User: A lone glutamate sits among arginines, lysines and nonpolar residues at a site on a DUF3368 domain-containing protein from Gemmatimonadota. How does this 87-residue minibinder meet it?

Target: MIVISDSSSLIAVAAVGHLEVLRGLYGEVVVPHAVWTEVTARDRPGAADIRIATWIRVASVRNRALISDLPQRVGAGEGEAMVLAQELSADLLLIDERKARKTALQLGLPVTGIIGVLLEAKKAGLISAIKPILDQMEAVVAFRLKRSLYNAAVRAAGE

Starting binder: MFREDLRELMRELKRYKDERDQEGITRVLEKLYQLLDKYPVPEVRQAIRKIAFLMEELIEKVEDGEFDEELFREIYELMEEIMRRNQ

This is the structural model for those sequences.
Amino acid sequence: MIVISDSSSLIAVAAVGHLEVLRGLYGEVVVPHAVWTEVTARDRPGAADIRIATWIRVASVRNRALISDLPQRVGAGEGEAMVLAQELSADLLLIDERKARKTALQLGLPVTGIIGVLLEAKKAGLISAIKPILDQMEAVVAFRLKRSLYNAAVRAAGE
Amino acid sequence: MFREDLRELMRELKRYKDERDQEGITRVLEKLYQLLDKYPVPEVRQAIRKIAFLMEELIEKVEDGEFDEELFREIYELMEEIMRRNQ
């Protein structure tokens, strides 16, 4: 199973001390160099845990021209993550930013976001509740869901 | 059965479009998230994820006071296509 992550999803999970959830769900997560550079930057919450996570593998995009050919402008990390997902035939791409999500869907990529990750983690018994984690993500890194999305996720989790 | 679950969601989604019911549209998304638990087959799970991603955008726009009819049509047509493929 090949799972690729963008920066924002990885930062959010690491910042609230739940980076191990990704290991529990996926075993290994692959990130492109642009994502690795961003998520391990000095002073970023959770960066220390990411740096020592041996189950996070860094991989290079081989055909960088495909990044320029993406149908919409996205961040460098997001563009690398999408092209890497194509090159590696990824089973899942973790991505939350709205323009990047739209681009990934246009490319036919198998995408999920933080809500999907947390719901699967609760089902697998890796966490006991999603609500406190979502609240922590908002407080620590300003990762905030629209109220309706937050409500749908918490209700789907039975909370 | 996935087809029956999807058909029910399509029926609810159309009703909520006609009534502009934000809470009803949000409940459709809630049910989509719950279907991920019900169906372990990877192809079905990817279909549910794709629908949910588009629904998340629709709901965000509705919360901002906008009903994106083109996005709604895209979601509904995707669900119809998935129904045809999963006879």

Expert: The structures and the effects of every swap are computed, not measured. Binder helix 2 lies against target Leu119, Ala152 and Ala156, while helix 3 reaches Leu105, Leu149 and that glutamate, Glu120. Throughout, residues numbered above 90 belong to the target and the rest to the binder.

User: In helix 2, Glu23 pairs with target Arg155 and Asp37 touches Lys123, while Leu54 in helix 3 meets Leu105. What does swapping glutamate 23 to proline, aspartate 37 to alanine and leucine 54 to aspartate do to predicted affinity?

Expert: It lowers it. Ala37 and Asp54 keep their neighbors, but Pro23 loses the salt bridge, and Glu60 loses one with target Arg98. Those losses, or a charge beside nonpolar Leu105, may be responsible. The start remains the running best, and each variant builds on the running best alone.

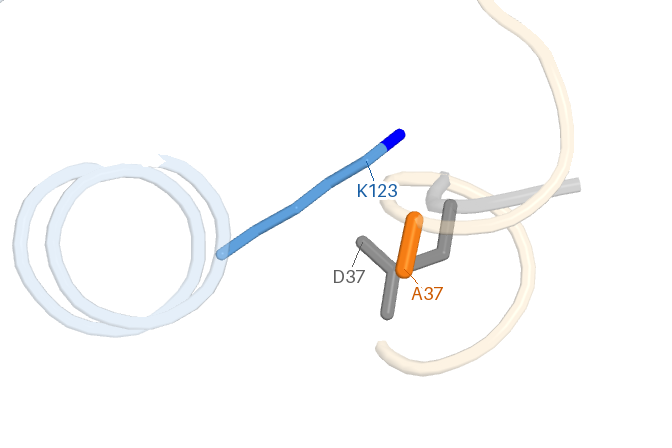
Aspartate 37 to alanine beside target Lys123, with the old side chain gray, the new one orange and the target blue. Each close-up shows one of several predicted models, with close polar atoms joined by dashes; the description keeps to bonds found in a majority of the models.

User: In helix 3, Phe53 nestles among target Ile95, Arg101, Leu105, Val111 and Thr112, Glu56 pairs with Arg101, and Glu57 touches Arg98. Is the predicted effect of phenylalanine 53 to histidine, glutamate 56 to valine and glutamate 57 to glutamine positive, negative or null?

Expert: Strongly negative. His53 loses Ile95 and a backbone hydrogen bond to Arg101, Val56 holds only Leu149, and Gln57 shifts to Leu105. Removing two acids beside the target's arginines plausibly contributes.

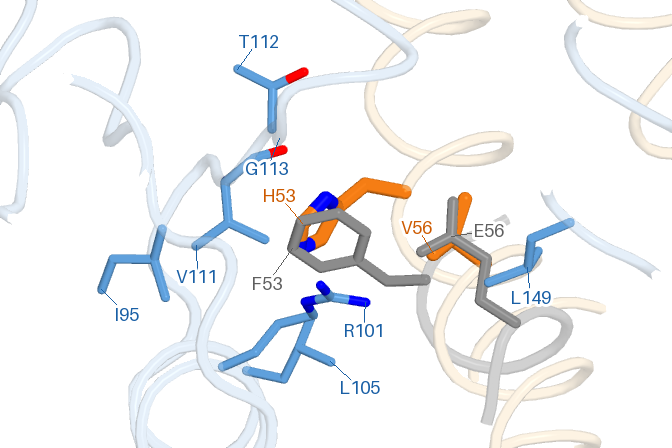
Phenylalanine 53 to histidine and glutamate 56 to valine near target Arg101, Leu105 and Leu149.

User: Glu30 in helix 2 rests against target Ala152, Arg155 and Ala156. Would the glutamate 30 to lysine variant be expected to bind less well than the running best?

Expert: Yes, far less well. Lys30 loses Ala152, and nearby Tyr33 and Gln34 also shed contacts with the target's alanines. A positive charge beside Arg155 probably unsettles this stretch of helix.

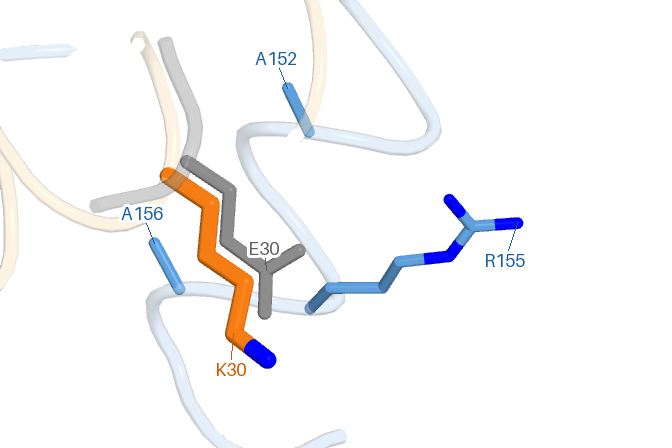
Glutamate 30 to lysine beside target Ala152, Arg155 and Ala156.

User: Gln34 in helix 2 touches target Ala156, and Arg45 and Arg49 in helix 3 both pair with Glu120. Could glutamine 34 to tryptophan, arginine 45 to valine and arginine 49 to serine weaken the interaction?

Expert: Yes, the predicted weakening is large. Trp34 still meets Ala156, but Val45 and Ser49 find no lasting partner. Losing both salt bridges to Glu120 is the likeliest cause, although the tryptophan may share the blame.

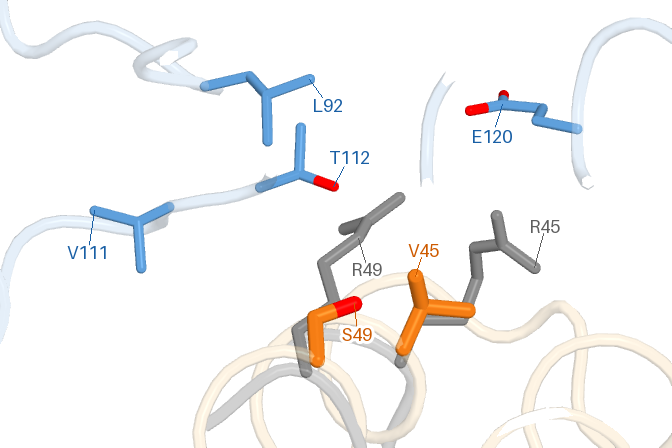
Arginine 49 to serine and arginine 45 to valine near target Leu92 and Glu120.

User: Thr26 in helix 2 meets target Ser148 and Ala152. In helix 3, Ile59 lies on Leu149 and Asp64 pairs with Lys146. What do threonine 26 to asparagine, isoleucine 59 to serine and aspartate 64 to tryptophan do to affinity?

Expert: They lower it sharply in the prediction. Asn26 only grazes its neighbors, Ser59 trades Leu149 for a hydrogen bond to Ser148, and Trp64 touches Lys146 without pairing charges. The new bond apparently cannot repay the lost packing and salt bridge.

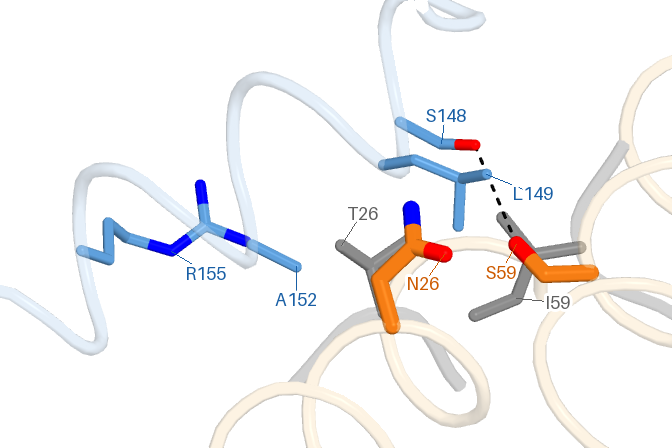
Threonine 26 to asparagine and isoleucine 59 to serine near target Ser148, Leu149 and Ala152.

User: Lys50 in helix 3 just brushes target Leu105. Is the effect of lysine 50 to tyrosine on computed affinity positive, negative or null?

Expert: Negative. Tyr50 settles onto Leu105 and binder Leu29 gains Leu149, so the contacts do not explain the decline.

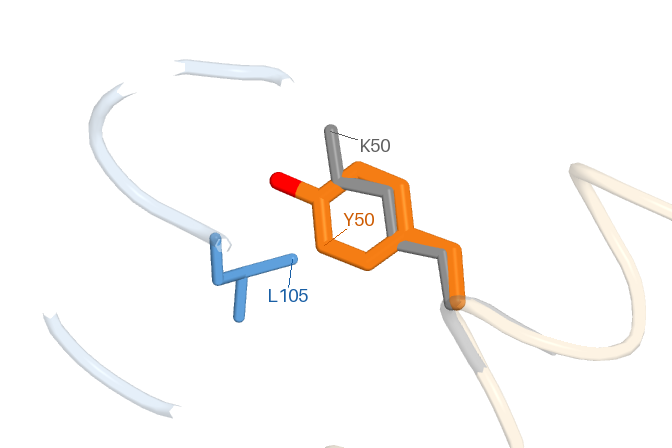
Lysine 50 to tyrosine beside target Leu105.

User: Asp37 touches only target Lys123. Would the aspartate 37 to valine variant be expected to bind less well than the running best?

Expert: No, it is predicted to bind better, and it becomes the running best. Val37 reaches Leu119 and Glu120 as well as Lys123. Elsewhere, Leu29 gains Leu149 and Thr26 loses Ala152. Valine probably helps by covering nonpolar surface and removing a negative charge near Glu120.

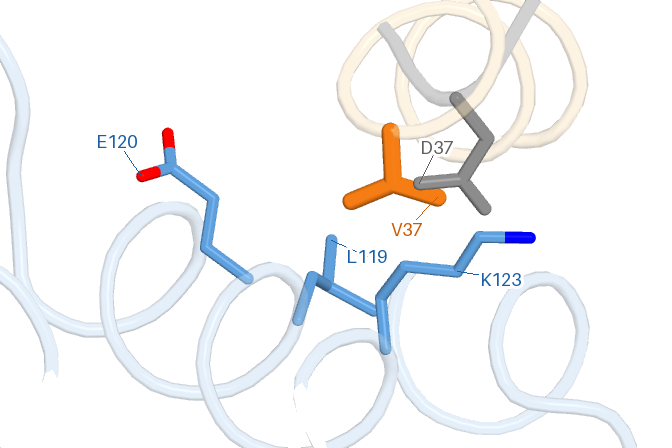
Aspartate 37 to valine beside target Leu119, Glu120 and Lys123.

User: Leu29 in helix 2 now lies on target Leu149 and Ala152. In helix 3, Gln46 skims Asp91 and Pro110, and Glu57 has no consistent partner. Could leucine 29 to histidine, glutamine 46 to arginine and glutamate 57 to threonine weaken the interaction?

Expert: Yes, they are expected to weaken it. All three new side chains make only glancing contact, and Tyr33 loses Ile115 and Ala152, although Glu30 gains a salt bridge to Arg155. Polar histidine may suit this greasy patch poorly.

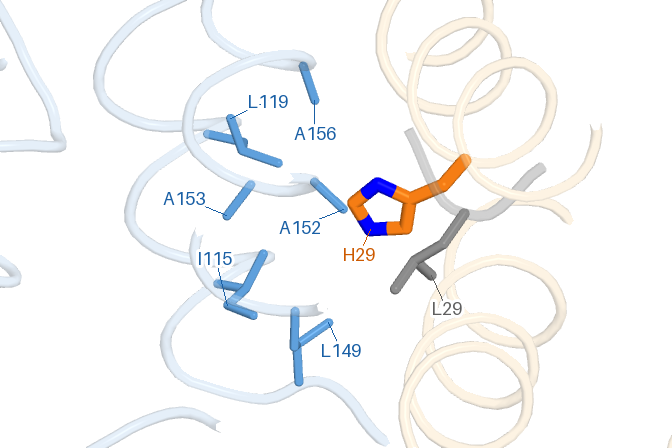
Leucine 29 to histidine near target Ile115, Leu149 and Ala152.

User: Arg45 pairs with target Glu120. What does arginine 45 to lysine do to affinity?

Expert: Nothing meaningful; predicted affinity holds steady, and the running best keeps arginine. Lys45 forms the same salt bridge, suggesting that either positive side chain serves here.

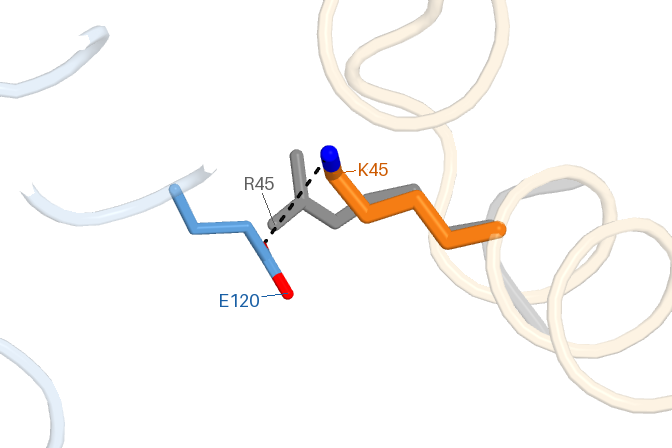
Arginine 45 to lysine beside target Glu120.

User: In helix 2, Gln34 touches target Ala156 and Leu36 grazes Gly116, Leu119 and Glu120. Glu60 in helix 3 rests on Lys146 and Leu149. Is the predicted effect of glutamine 34 to methionine, leucine 36 to phenylalanine and glutamate 60 to aspartate positive, negative or null?

Expert: Negative. Met34 keeps Ala156, Phe36 presses more closely on its neighbors, and Asp60 pairs with Arg98 and Lys146 while leaving Leu149. Meanwhile, Leu29 loses both partners and Val37 loses Glu120. The bulkier ring may displace helix 2 enough to outweigh the new salt bridges.

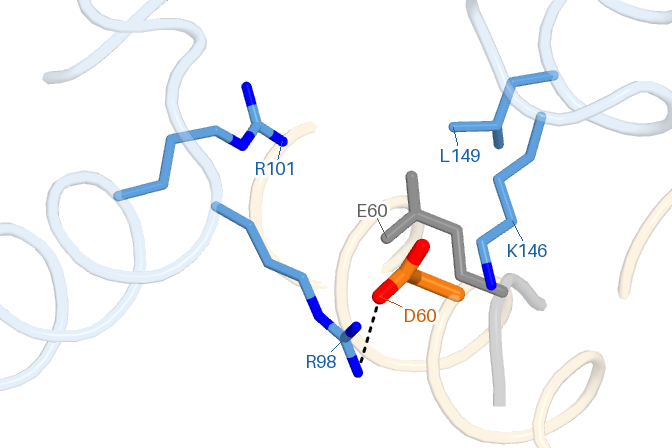
Glutamate 60 to aspartate near target Arg98, Lys146 and Leu149.

User: Tyr76 in helix 4 makes no lasting contact with the target. Would the tyrosine 76 to phenylalanine variant be expected to bind less well than the running best?

Expert: No, about as well, and it is not carried forward. Phe76 also stays off the target, so the hydroxyl probably matters little to the interface.

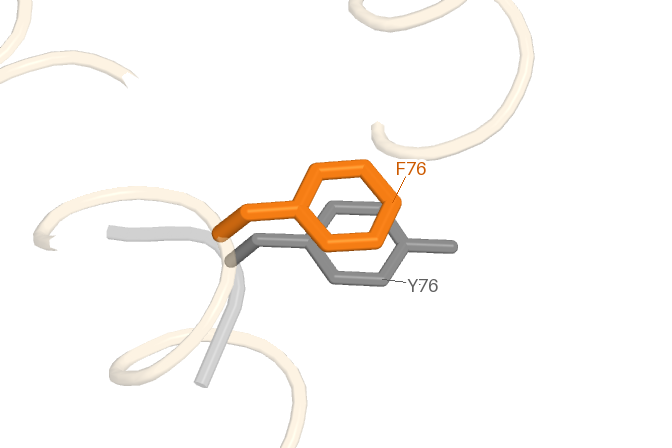
Tyrosine 76 to phenylalanine, with no target residue close enough to draw.

User: Glu30 lies by target Arg155, Phe53 covers the patch around Leu105, and Glu63 in helix 3 touches Lys146 and hydrogen bonds to Arg147 and Ser148. Could glutamate 30 to glutamine, phenylalanine 53 to glutamine and glutamate 63 to glutamine weaken the interaction?

Expert: Yes, greatly, according to the prediction. Gln30 keeps its contacts. Gln53 bonds to the Arg101 backbone and touches Leu105 but leaves the rest of the patch. Gln63 keeps one bond to Ser148 while losing those to the backbone of Arg147 and Ser148. Either set of losses could matter.

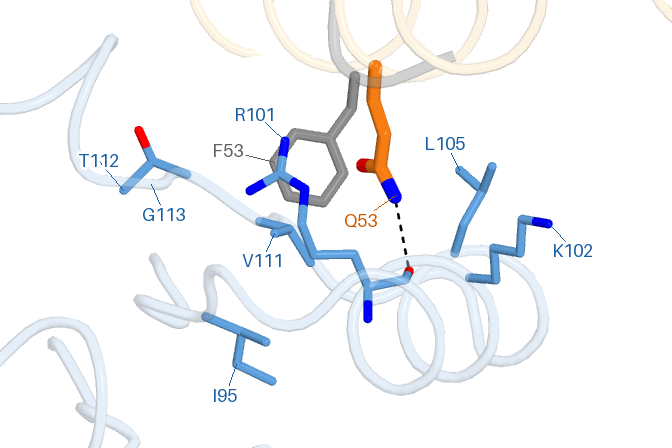
Phenylalanine 53 to glutamine near target Ile95, Arg101, Leu105 and Val111.

User: Phe67 sits in a binder loop without a regular target partner. What does phenylalanine 67 to tyrosine do to affinity?

Expert: Modelled affinity holds steady, and the running best is unchanged. Tyr67 finds no partner either, which likely explains why.

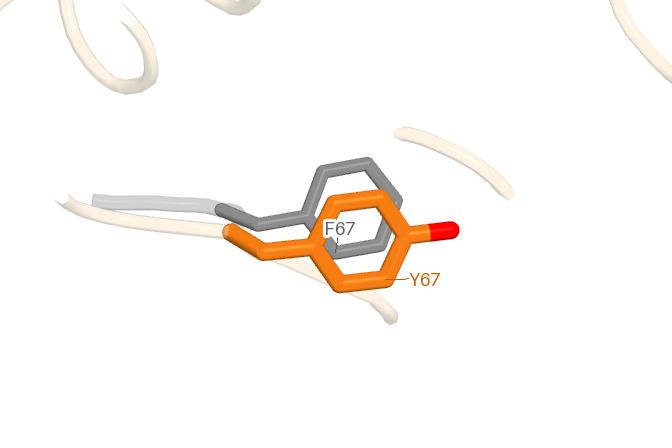
Phenylalanine 67 to tyrosine, with no target residue within drawing range.

User: Glu30 and Phe53 still face target Arg155 and Leu105, respectively, while Arg73 in helix 4 is off the interface. Is the predicted effect of glutamate 30 to glutamine, phenylalanine 53 to threonine and arginine 73 to glutamate positive, negative or null?

Expert: Null, so none is kept. Gln30 retains its neighbors, Thr53 touches only Arg101 and Leu105, and Glu73 stays clear. Position 53 apparently needs no ring. Since Gln30 is tolerated here, the triple glutamine variant more likely suffers from Gln53, Gln63 or both.

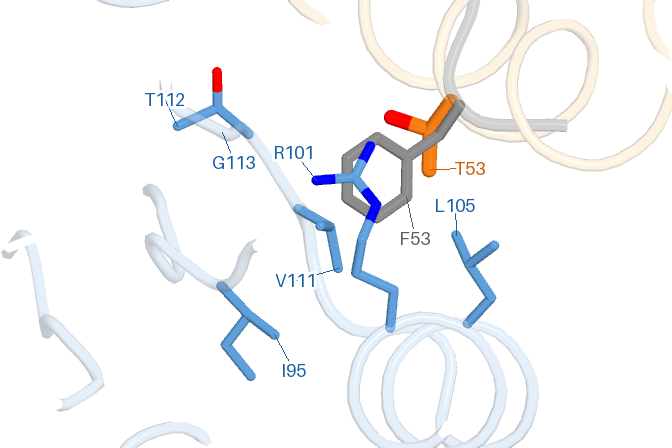
Phenylalanine 53 to threonine near target Arg101, Leu105 and Val111.

User: Tyr33 in helix 2 spans target Ile115, Leu119, Ala152, Ala153 and Ala156, while Glu60 and Glu63 hold the stretch from Lys146 to Leu149. Would a variant with tyrosine 33 to histidine, glutamate 60 to glycine and glutamate 63 to leucine be expected to bind less well?

Expert: Yes, much less well. His33 retains only Leu119, Gly60 hardly reaches the target, and Leu63 touches Ser148 without hydrogen bonds. Leu29 loses its partners too. Both helices seem to loosen, so no single swap can be blamed.

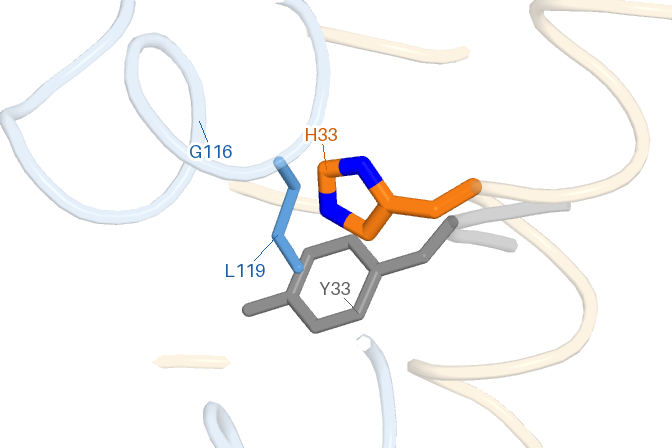
Tyrosine 33 to histidine near target Gly116 and Leu119, with the old binder laid onto the new pose.

User: Glu60 rests on target Lys146 and Leu149. Could glutamate 60 to glutamine alone weaken the interaction?

Expert: Unlikely; predicted binding stays similar, and glutamate remains. Gln60 keeps both neighbors and adds Arg98, which also pairs with binder Glu57. Reach may count for more than charge at position 60.

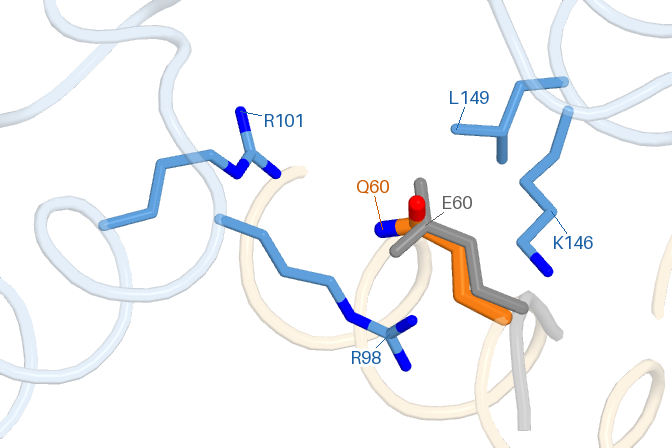
Glutamate 60 to glutamine near target Arg98, Lys146 and Leu149.

User: Gln22 in helix 2 has no firm hold on the target. What does glutamine 22 to glycine do to predicted affinity?

Expert: Nothing meaningful, and the swap is left behind. Gly22 also stays out of contact, and Leu29 loses Leu149 at no apparent cost.

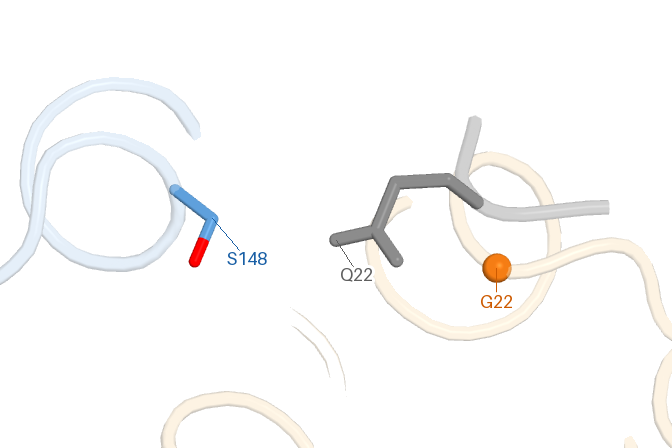
Glutamine 22 to glycine near target Ser148.

User: Phe53 touches target Ile95, Arg101, Leu105, Val111 and Thr112, while neither its neighbor Ala52 nor Phe67 engages the target. Is the predicted effect of alanine 52 to isoleucine, phenylalanine 53 to isoleucine and phenylalanine 67 to tyrosine positive, negative or null?

Expert: Positive, making this the running best. Ile53 keeps Arg101, Leu105 and Val111, while Ile52 and Tyr67 stay off the target. Target Lys102 gains a contact with Leu54 and a salt bridge with Glu57. A compact nonpolar residue at 53 may let helix 3 settle better, or Ile52 may brace it internally. Tyr67 is neutral alone, which points to the isoleucines without separating them.

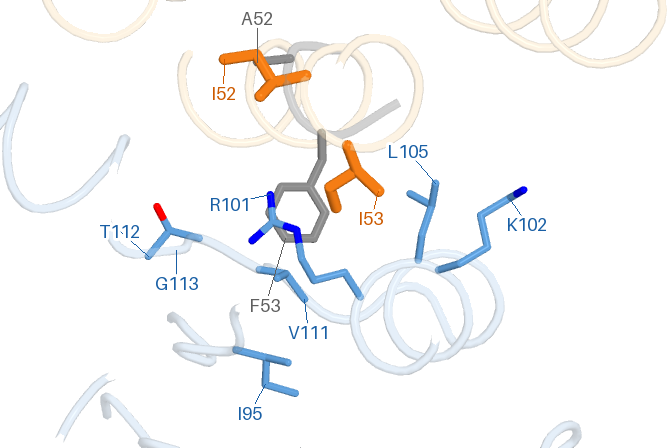
Phenylalanine 53 to isoleucine and alanine 52 to isoleucine near target Arg101, Lys102, Leu105 and Val111.

User: Which design is best overall?

Expert: The one carrying Val37, Ile52, Ile53 and Tyr67. It is predicted to bind better than the start, with a confidently modelled interface.

Final binder: MFREDLRELMRELKRYKDERDQEGITRVLEKLYQLLVKYPVPEVRQAIRKIIILMEELIEKVEDGEYDEELFREIYELMEEIMRRNQ

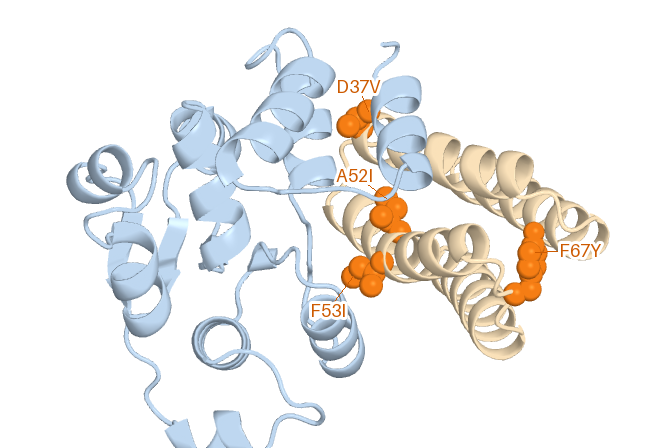
The final complex, with the target pale blue, the binder pale orange and side chains that differ from the start as orange spheres.

User: What does this target want from a binder?

Expert: On helix 2, the predictions favor Leu29, Tyr33 and Val37 covering the target's nonpolar surface around Leu119 and Ala152, with glutamate or glutamine at 30. On helix 3, they favor positive charges at 45 and 49 facing Glu120, isoleucines at 52 and 53 with the latter on Leu105, and Ile59 on Leu149. Acids at 56, 57 and 64 complement the target's arginines and lysines, position 60 accepts glutamate or glutamine, and Glu63 supplies hydrogen bonds to Ser148. Many of these preferences are inferred from combined swaps.

The predictions argue most directly against lysine at 30 and tyrosine at 50. They also disfavor variants that strip Glu120 of both partners, put polar residues in place of Leu29, Leu54 or Ile59, or give up the broad packing of Tyr33 and the hydrogen bonds of Glu63.